Biochemist: A phenylalanine ends the target chain and forms part of the site our nanobody faces. The target is Polyprotein 1, possibly just one domain of it.

Target: MTTIVFMLMVYLGNTPEQERILFYDINRCKYFASKIMGQPPEPVTGRRYTAICKPVNVNLDNPNLRVF

Starting nanobody: QVQLVESGGGPVEAGGSLRLSCAASGRTDSIKFMAWFRQAPGKEREFLSVLLLKYNVSSIADSVKGRFTMSRDPAKITVYLQMNGLKPEDTAVYYCAALKDINGSRLMNPEGYDDWGQGTQVTVSS

A model of the two together, with the target as the first chain:
Amino acid sequence: MTTIVFMLMVYLGNTPEQERILFYDINRCKYFASKIMGQPPEPVTGRRYTAICKPVNVNLDNPNLRVF
Amino acid sequence: QVQLVESGGGPVEAGGSLRLSCAASGRTDSIKFMAWFRQAPGKEREFLSVLLLKYNVSSIADSVKGRFTMSRDPAKITVYLQMNGLKPEDTAVYYCAALKDINGSRLMNPEGYDDWGQGTQVTVSS
Repeated sequence: MTTIVFMLMVYLGNTPEQERILFYDINRCKYFASKIMGQPPEPVTGRRYTAICKPVNVNLDNPNLRVF
Repeated sequence: QVQLVESGGGPVEAGGSLRLSCAASGRTDSIKFMAWFRQAPGKEREFLSVLLLKYNVSSIADSVKGRFTMSRDPAKITVYLQMNGLKPEDTAVYYCAALKDINGSRLMNPEGYDDWGQGTQVTVSS
């Protein structure tokens, strides 16, 4: 079974973070994205976090897949 | 393996405050989320709060928003639940849970969490 879920994509400056967090609910994804972007600049680099929620198709029968 | 130990529970009068702690030990490098749940007698476990550890951002259940806040120790894998304005209805066993890696489940659903503490009793008297 495949479905649309929302991938939280986080960037520090222009550099994408490697971790991928999937949400069933776009509003929960947007909540965490907003909270991440509201943080002060990262102290070592001075860069800011940005984040977006990207819709993706996933196969829910995949036992290694986790969606939040 | 991750071990979770809750502390800070106990008796408290209505209107009072408690701060619960949950210390994680073992293979903590893979923990992505930590959460607080509670279970009152005869009820199912109720989601209270979840924290995304890497970014130190949290979500609080609407039923306790404004009274409870979740935070973490900046130096170690320890999370806190600050509980203010406690009511007799808050009487429950409070559980800490951890979700490793992004191989996951629903954040508000107890079945999605990999590791649990033994719980700490909070008893609010009127």

Structural biologist: That is target Phe68, numbering sequentially along each chain rather than by an antibody scheme. Every structure and outcome here is computed, with no measured affinity behind it.

Biochemist: In the first round, does Ser58Pro + Asp101Gly + Met108Glu strengthen or weaken the complex?

Structural biologist: It is predicted to strengthen it, and this becomes the parent sequence. In CDR3, Met108 only grazes target Arg28, whereas Glu108 forms a salt bridge, a plausible source of the gain. Pro58 in CDR2 keeps the backbone hydrogen bond to target Tyr31, and Gly101 makes no steady contact yet.

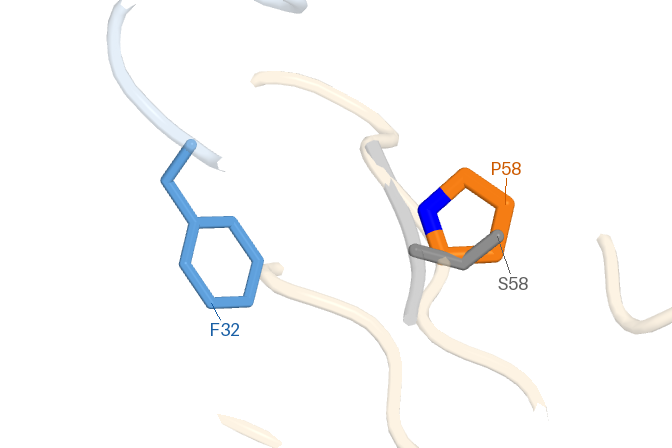
Ser58Pro near target Phe32, with the old side chain gray, the new one orange and target residues blue. Throughout, dashed lines are the polar contacts of just the one model drawn; the text counts only contacts that most of the models share.

Biochemist: If we introduce Ser59Gln + Ile102Thr, should we expect improvement?

Structural biologist: Yes, improvement is expected, and both edits carry forward. The longer Gln59 still rests on target Tyr31 and also hydrogen-bonds to target Arg28. Thr102 replaces glancing contacts with a backbone hydrogen bond to target Arg66. Either could help.

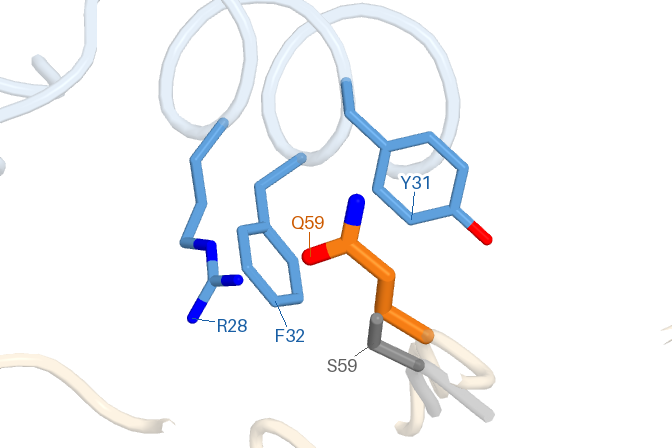
Ser59Gln with target Arg28, Tyr31 and Phe32.

Biochemist: Does Tyr55Ile + Asn103Tyr do anything to binding?

Structural biologist: Yes, it greatly weakens predicted binding. Ile55 keeps tyrosine's packing against target Val10, Ile36 and Tyr49, but loses the hydrogen bonds to target Glu17 and Gln39. Tyr103 finds new packing, including target Leu22, while binder Lys54 loses its salt bridge to Glu17. Those polar links probably matter.

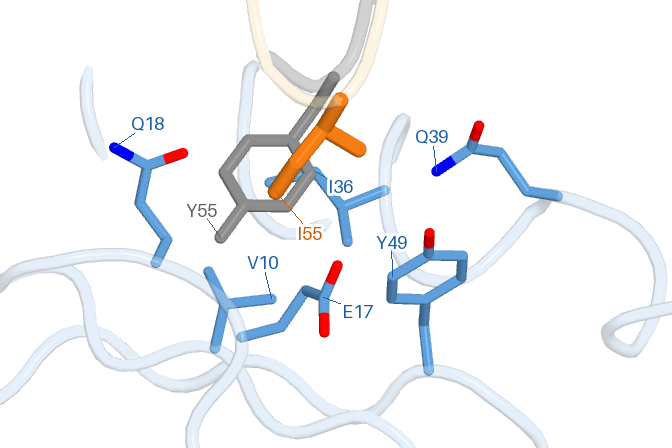
Tyr55Ile with target Val10, Glu17, Gln18, Ile36, Gln39 and Tyr49.

Biochemist: Is it fair to say Lys32Trp + Ser105Leu outperforms the parent sequence?

Structural biologist: No, it is predicted to underperform. In CDR1, Trp32 gives up lysine's salt bridge to target Glu19 and its contact with target Phe68. Leu105 trades a backbone pairing with target Val67 for one with target Leu22, and binder Leu107 leaves Phe68. The added bulk seems to draw CDR3 off the target's tail.

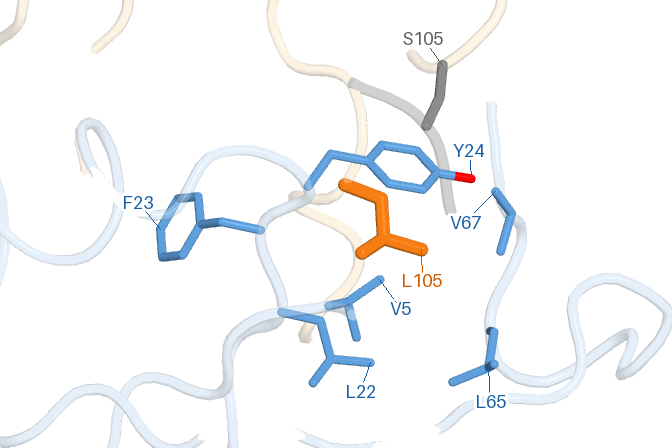
Ser105Leu with target Leu22, Phe23, Tyr24 and Val67, the old binder laid onto the new pose.

Biochemist: How does Val57Tyr + Gly104Glu change affinity?

Structural biologist: It probably lowers it sharply, and no reliable placement emerges. Val57 sits against the target helix at Phe32 and Lys35, where tyrosine may be too large. Gly104 skims the target's tail, which may not accommodate glutamate. Neither idea can be checked without a pose.

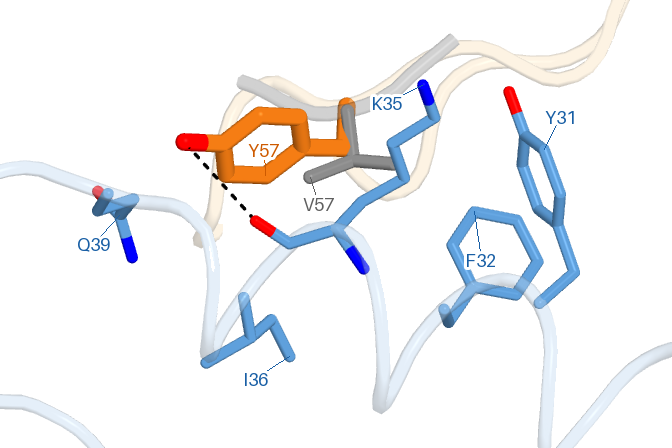
Val57Tyr with target Tyr31, Phe32, Lys35, Ile36 and Gln39.

Biochemist: Does Val50Ile + Tyr55Arg + Thr102Glu strengthen or weaken the complex?

Structural biologist: The prediction is that it weakens it. Arg55 forms a salt bridge with target Glu17, but binder Lys54 loses its own, and the ring's packing on target Tyr49 disappears. Glu102 drops the backbone bond to target Arg66, while residue 50 hardly touches the target either way. The new charge pair seems merely to replace an old one.

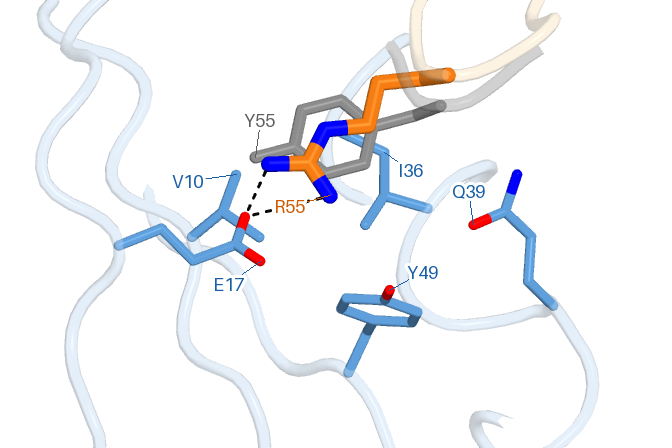
Tyr55Arg with target Val10, Glu17, Ile36, Gln39 and Tyr49.

Biochemist: With Gly101Ala + Glu108Arg, should we expect a better binder?

Structural biologist: No, expect a steep decline. Arg108 puts a positive charge beside target Arg28, turning attraction into likely repulsion. Ala101 also loses the backbone hydrogen bond that Gly101 makes to target Arg66 in the parent sequence.

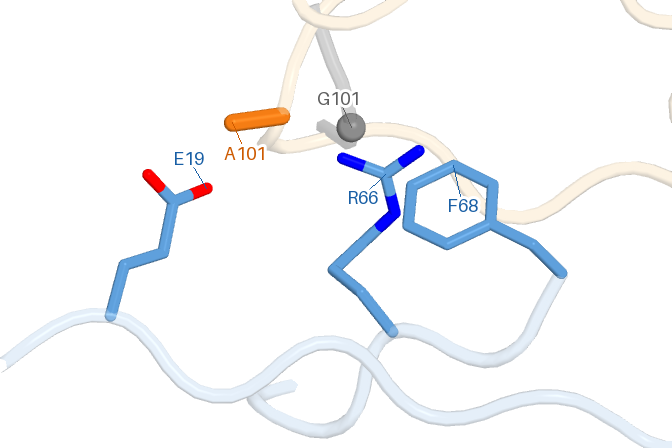
Gly101Ala with target Glu19, Arg66 and Phe68.

Biochemist: Does Phe33Asp + Pro58Phe + Gly104Ala affect binding at all?

Structural biologist: Yes, predicted binding is much weaker, with no trustworthy pose. Binder Phe33 normally lies against target Phe23 and Phe68, an oily patch ill suited to aspartate. That is my suspect, though the added bulk at 58 and 104 could contribute.

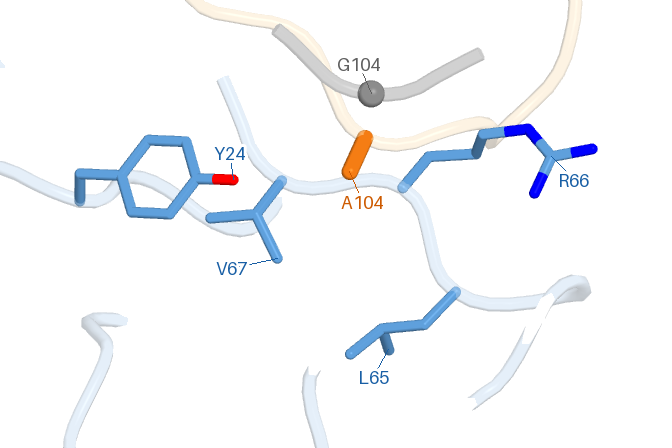
Gly104Ala with target Tyr24, Leu65, Arg66 and Val67, the variant laid onto the earlier design's pose.

Biochemist: Does Lys32Leu + Ser105Gly beat the parent sequence?

Structural biologist: Yes, it is predicted to, and it becomes the new parent sequence. Leu32 sacrifices the salt bridge to target Glu19 but packs against target Ile21 and Phe68, so that bridge appears dispensable. Gly105 preserves the backbone pairing with target Val67, which needs no side chain.

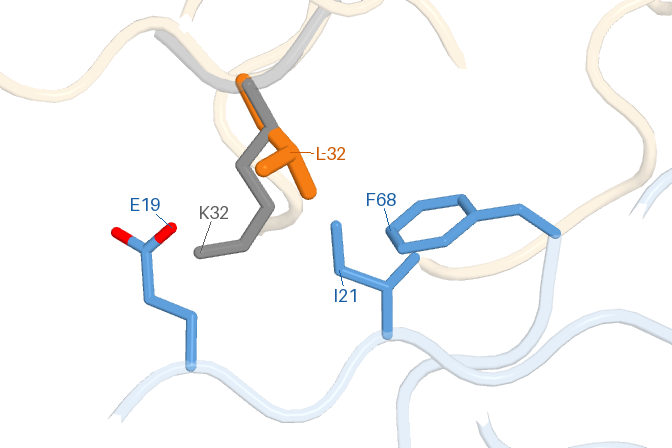
Lys32Leu with target Glu19, Ile21 and Phe68.

Biochemist: What does Leu52Arg + Asn56Tyr + Leu107Asn do to affinity?

Structural biologist: It probably lowers it greatly, and the complex cannot be modelled with confidence. Leu52 covers target Ile21 and Phe32, and Leu107 covers target Arg28 and Phe68. Charged or polar replacements would suit that largely greasy surface poorly. Asn56 only brushes target Gln39, so the tyrosine's part is unclear.

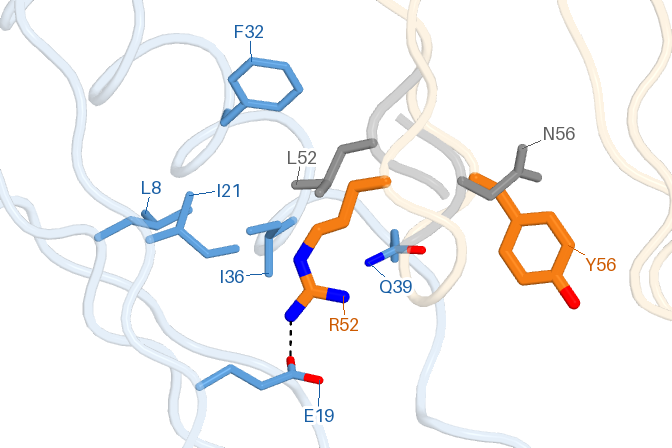
Leu52Arg + Asn56Tyr with target Glu19, Ile21, Phe32, Ile36 and Gln39.

Biochemist: Is the complex stronger or weaker with Pro58Tyr + Leu99Asp + Leu107Phe?

Structural biologist: Far weaker, by prediction. Asp99 gains a salt bridge to target Arg66, Phe107 adds target Phe23 and Phe32 to its packing, and Tyr58 keeps the backbone bond. Binder Thr102 loses its bond to Arg66, but the contacts hardly explain such a fall. Placing a charge against target Phe68 may be costly.

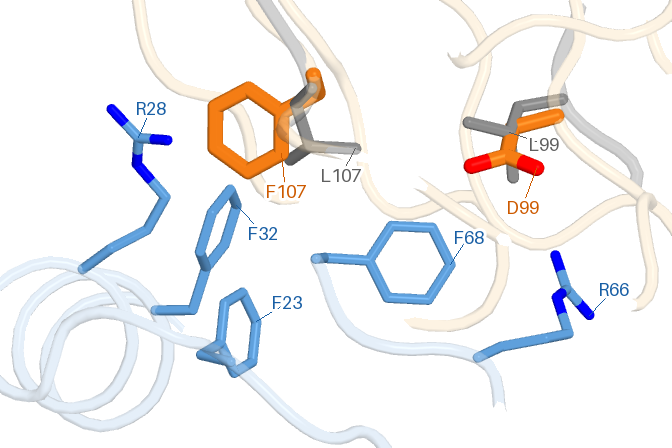
Leu107Phe + Leu99Asp with target Phe23, Arg28, Phe32, Arg66 and Phe68.

Biochemist: If we introduce Leu53Trp + Tyr55Trp + Lys100Arg, should the binder improve?

Structural biologist: Yes, a gain is expected, and all three edits join the parent sequence. Trp55 retains tyrosine's packing and its hydrogen bonds to target Glu17 and Gln39, while its broader ring also lies against target Glu17 and Glu19. Residues 53 and 100 make no steady contact before or after, so Trp55 is the likeliest contributor, though it is not tested alone.

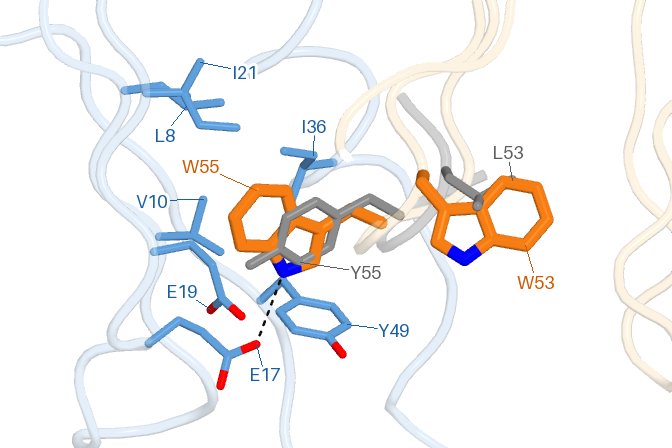
Tyr55Trp + Leu53Trp with target Val10, Glu17, Glu19, Ile36 and Tyr49.

Biochemist: Does Lys54Gln + Pro58Phe make any difference?

Structural biologist: Yes, it weakens modelled binding. Lys54 bridges both target Glu17 and Glu19, whereas neutral Gln54 keeps only a hydrogen bond to the first and packing on the second. Phe58 holds the backbone bond to target Tyr31 but adds nothing. The missing charge is a plausible cause.

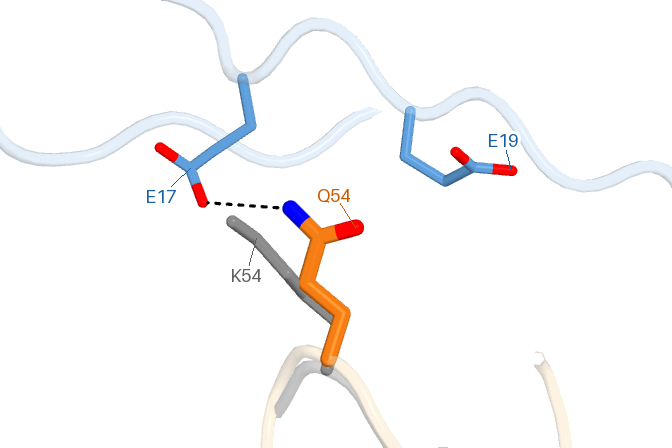
Lys54Gln with target Glu17 and Glu19.

Biochemist: Would you say Phe33Lys + Gly105Lys outperforms the parent sequence?

Structural biologist: No, it is predicted to fall far short. Phe33 touches three target rings, Phe23, Phe32 and Phe68, and lysine keeps only the last. Lys105 loses the backbone pairing with target Val67, and binder Thr102 lets go of target Arg66. Both the aromatic cluster and the hold on the tail suffer.

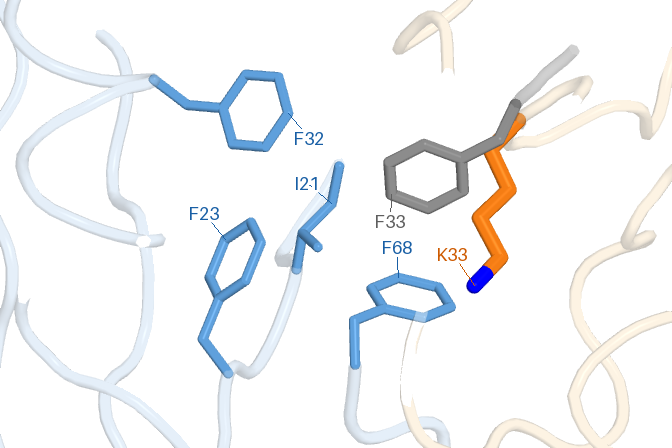
Phe33Lys with target Ile21, Phe23, Phe32 and Phe68.

Biochemist: How does Gly101Gln + Gly105Trp change affinity?

Structural biologist: It probably lowers it a great deal. The glycines' backbone bonds to target Arg66 and Val67 both vanish, leaving only light contact. I infer that larger side chains keep CDR3 from lying close along the tail.

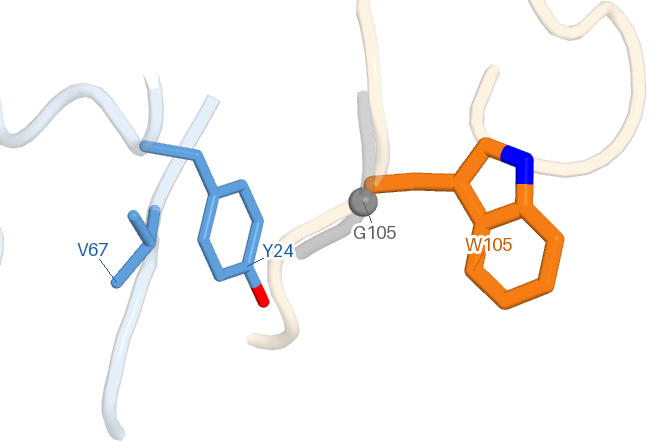
Gly105Trp with target Tyr24 and Val67.

Biochemist: Does Leu32Ser + Leu52Arg + Arg106Val strengthen or weaken the complex?

Structural biologist: It is predicted to weaken it severely, leaving no dependable pose. The edits replace side chains resting on target Phe68, Phe32 and Tyr24, respectively. Arginine at 52 again accompanies a lost pose, which suggests a poor fit, but it has company both times.

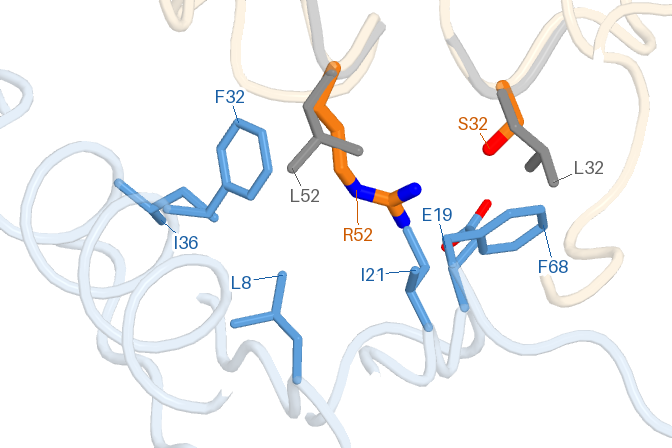
Leu52Arg + Leu32Ser with target Ile21, Phe32, Ile36 and Phe68, the variant laid onto the earlier design's pose.

Biochemist: Should we expect improvement from Gln59Ser + Gly105His + Leu107Phe?

Structural biologist: No, expect a decline. Ser59 loses the hydrogen bond to target Arg28, His105 loses the pairing with target Val67, and Phe107 exchanges target Phe68 for Phe32. Any of these could account for it.

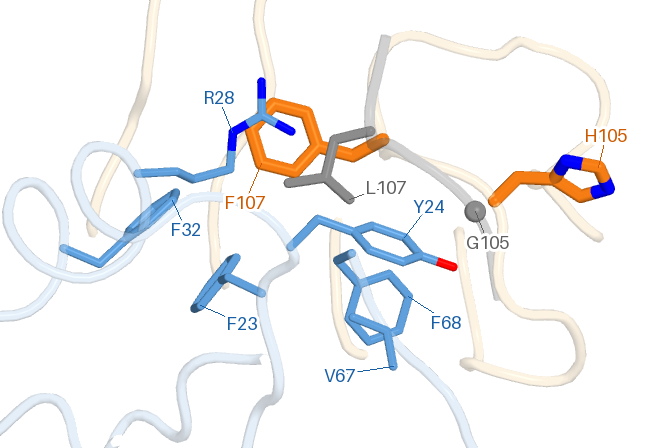
Leu107Phe + Gly105His with target Phe23, Tyr24, Arg28, Phe32, Val67 and Phe68.

Biochemist: Which design comes out best overall?

Structural biologist: The parent sequence from round twelve, which also carries the edits of rounds one, two and nine. It is predicted to bind far better than the start, with a confidently modelled interface.

Final nanobody: QVQLVESGGGPVEAGGSLRLSCAASGRTDSILFMAWFRQAPGKEREFLSVLLWKWNVPQIADSVKGRFTMSRDPAKITVYLQMNGLKPEDTAVYYCAALRGTNGGRLENPEGYDDWGQGTQVTVSS

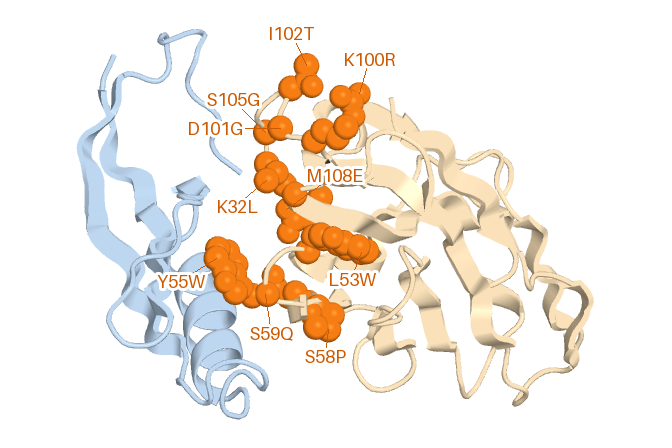
The final complex, with the target pale blue, the binder pale orange and side chains that differ from the start as orange spheres.

Biochemist: So what does this target want from a binder?

Structural biologist: The predictions favor hydrophobic cover for target Phe23, Phe32 and Phe68, supplied by binder Phe33 and leucines at 32, 52, 99 and 107, with compact Val57 against the helix. Binder position 55 suits an aromatic that can donate a hydrogen bond, packing on target Val10, Ile36 and Tyr49 while reaching Glu17.

Around that core, they favor binder Lys54 facing target Glu17 and Glu19, and binder Glu108 and Gln59 facing target Arg28. Glycines at binder 101 and 105, with Thr102, appear to let the CDR3 backbone bond to target Arg66 and Val67.

They disfavor charges in the hydrophobic core, a positive residue at binder 108, aromatics in place of Pro58, and bulk at 101 or 105. Since edits always come in groups, each of these preferences remains an inference.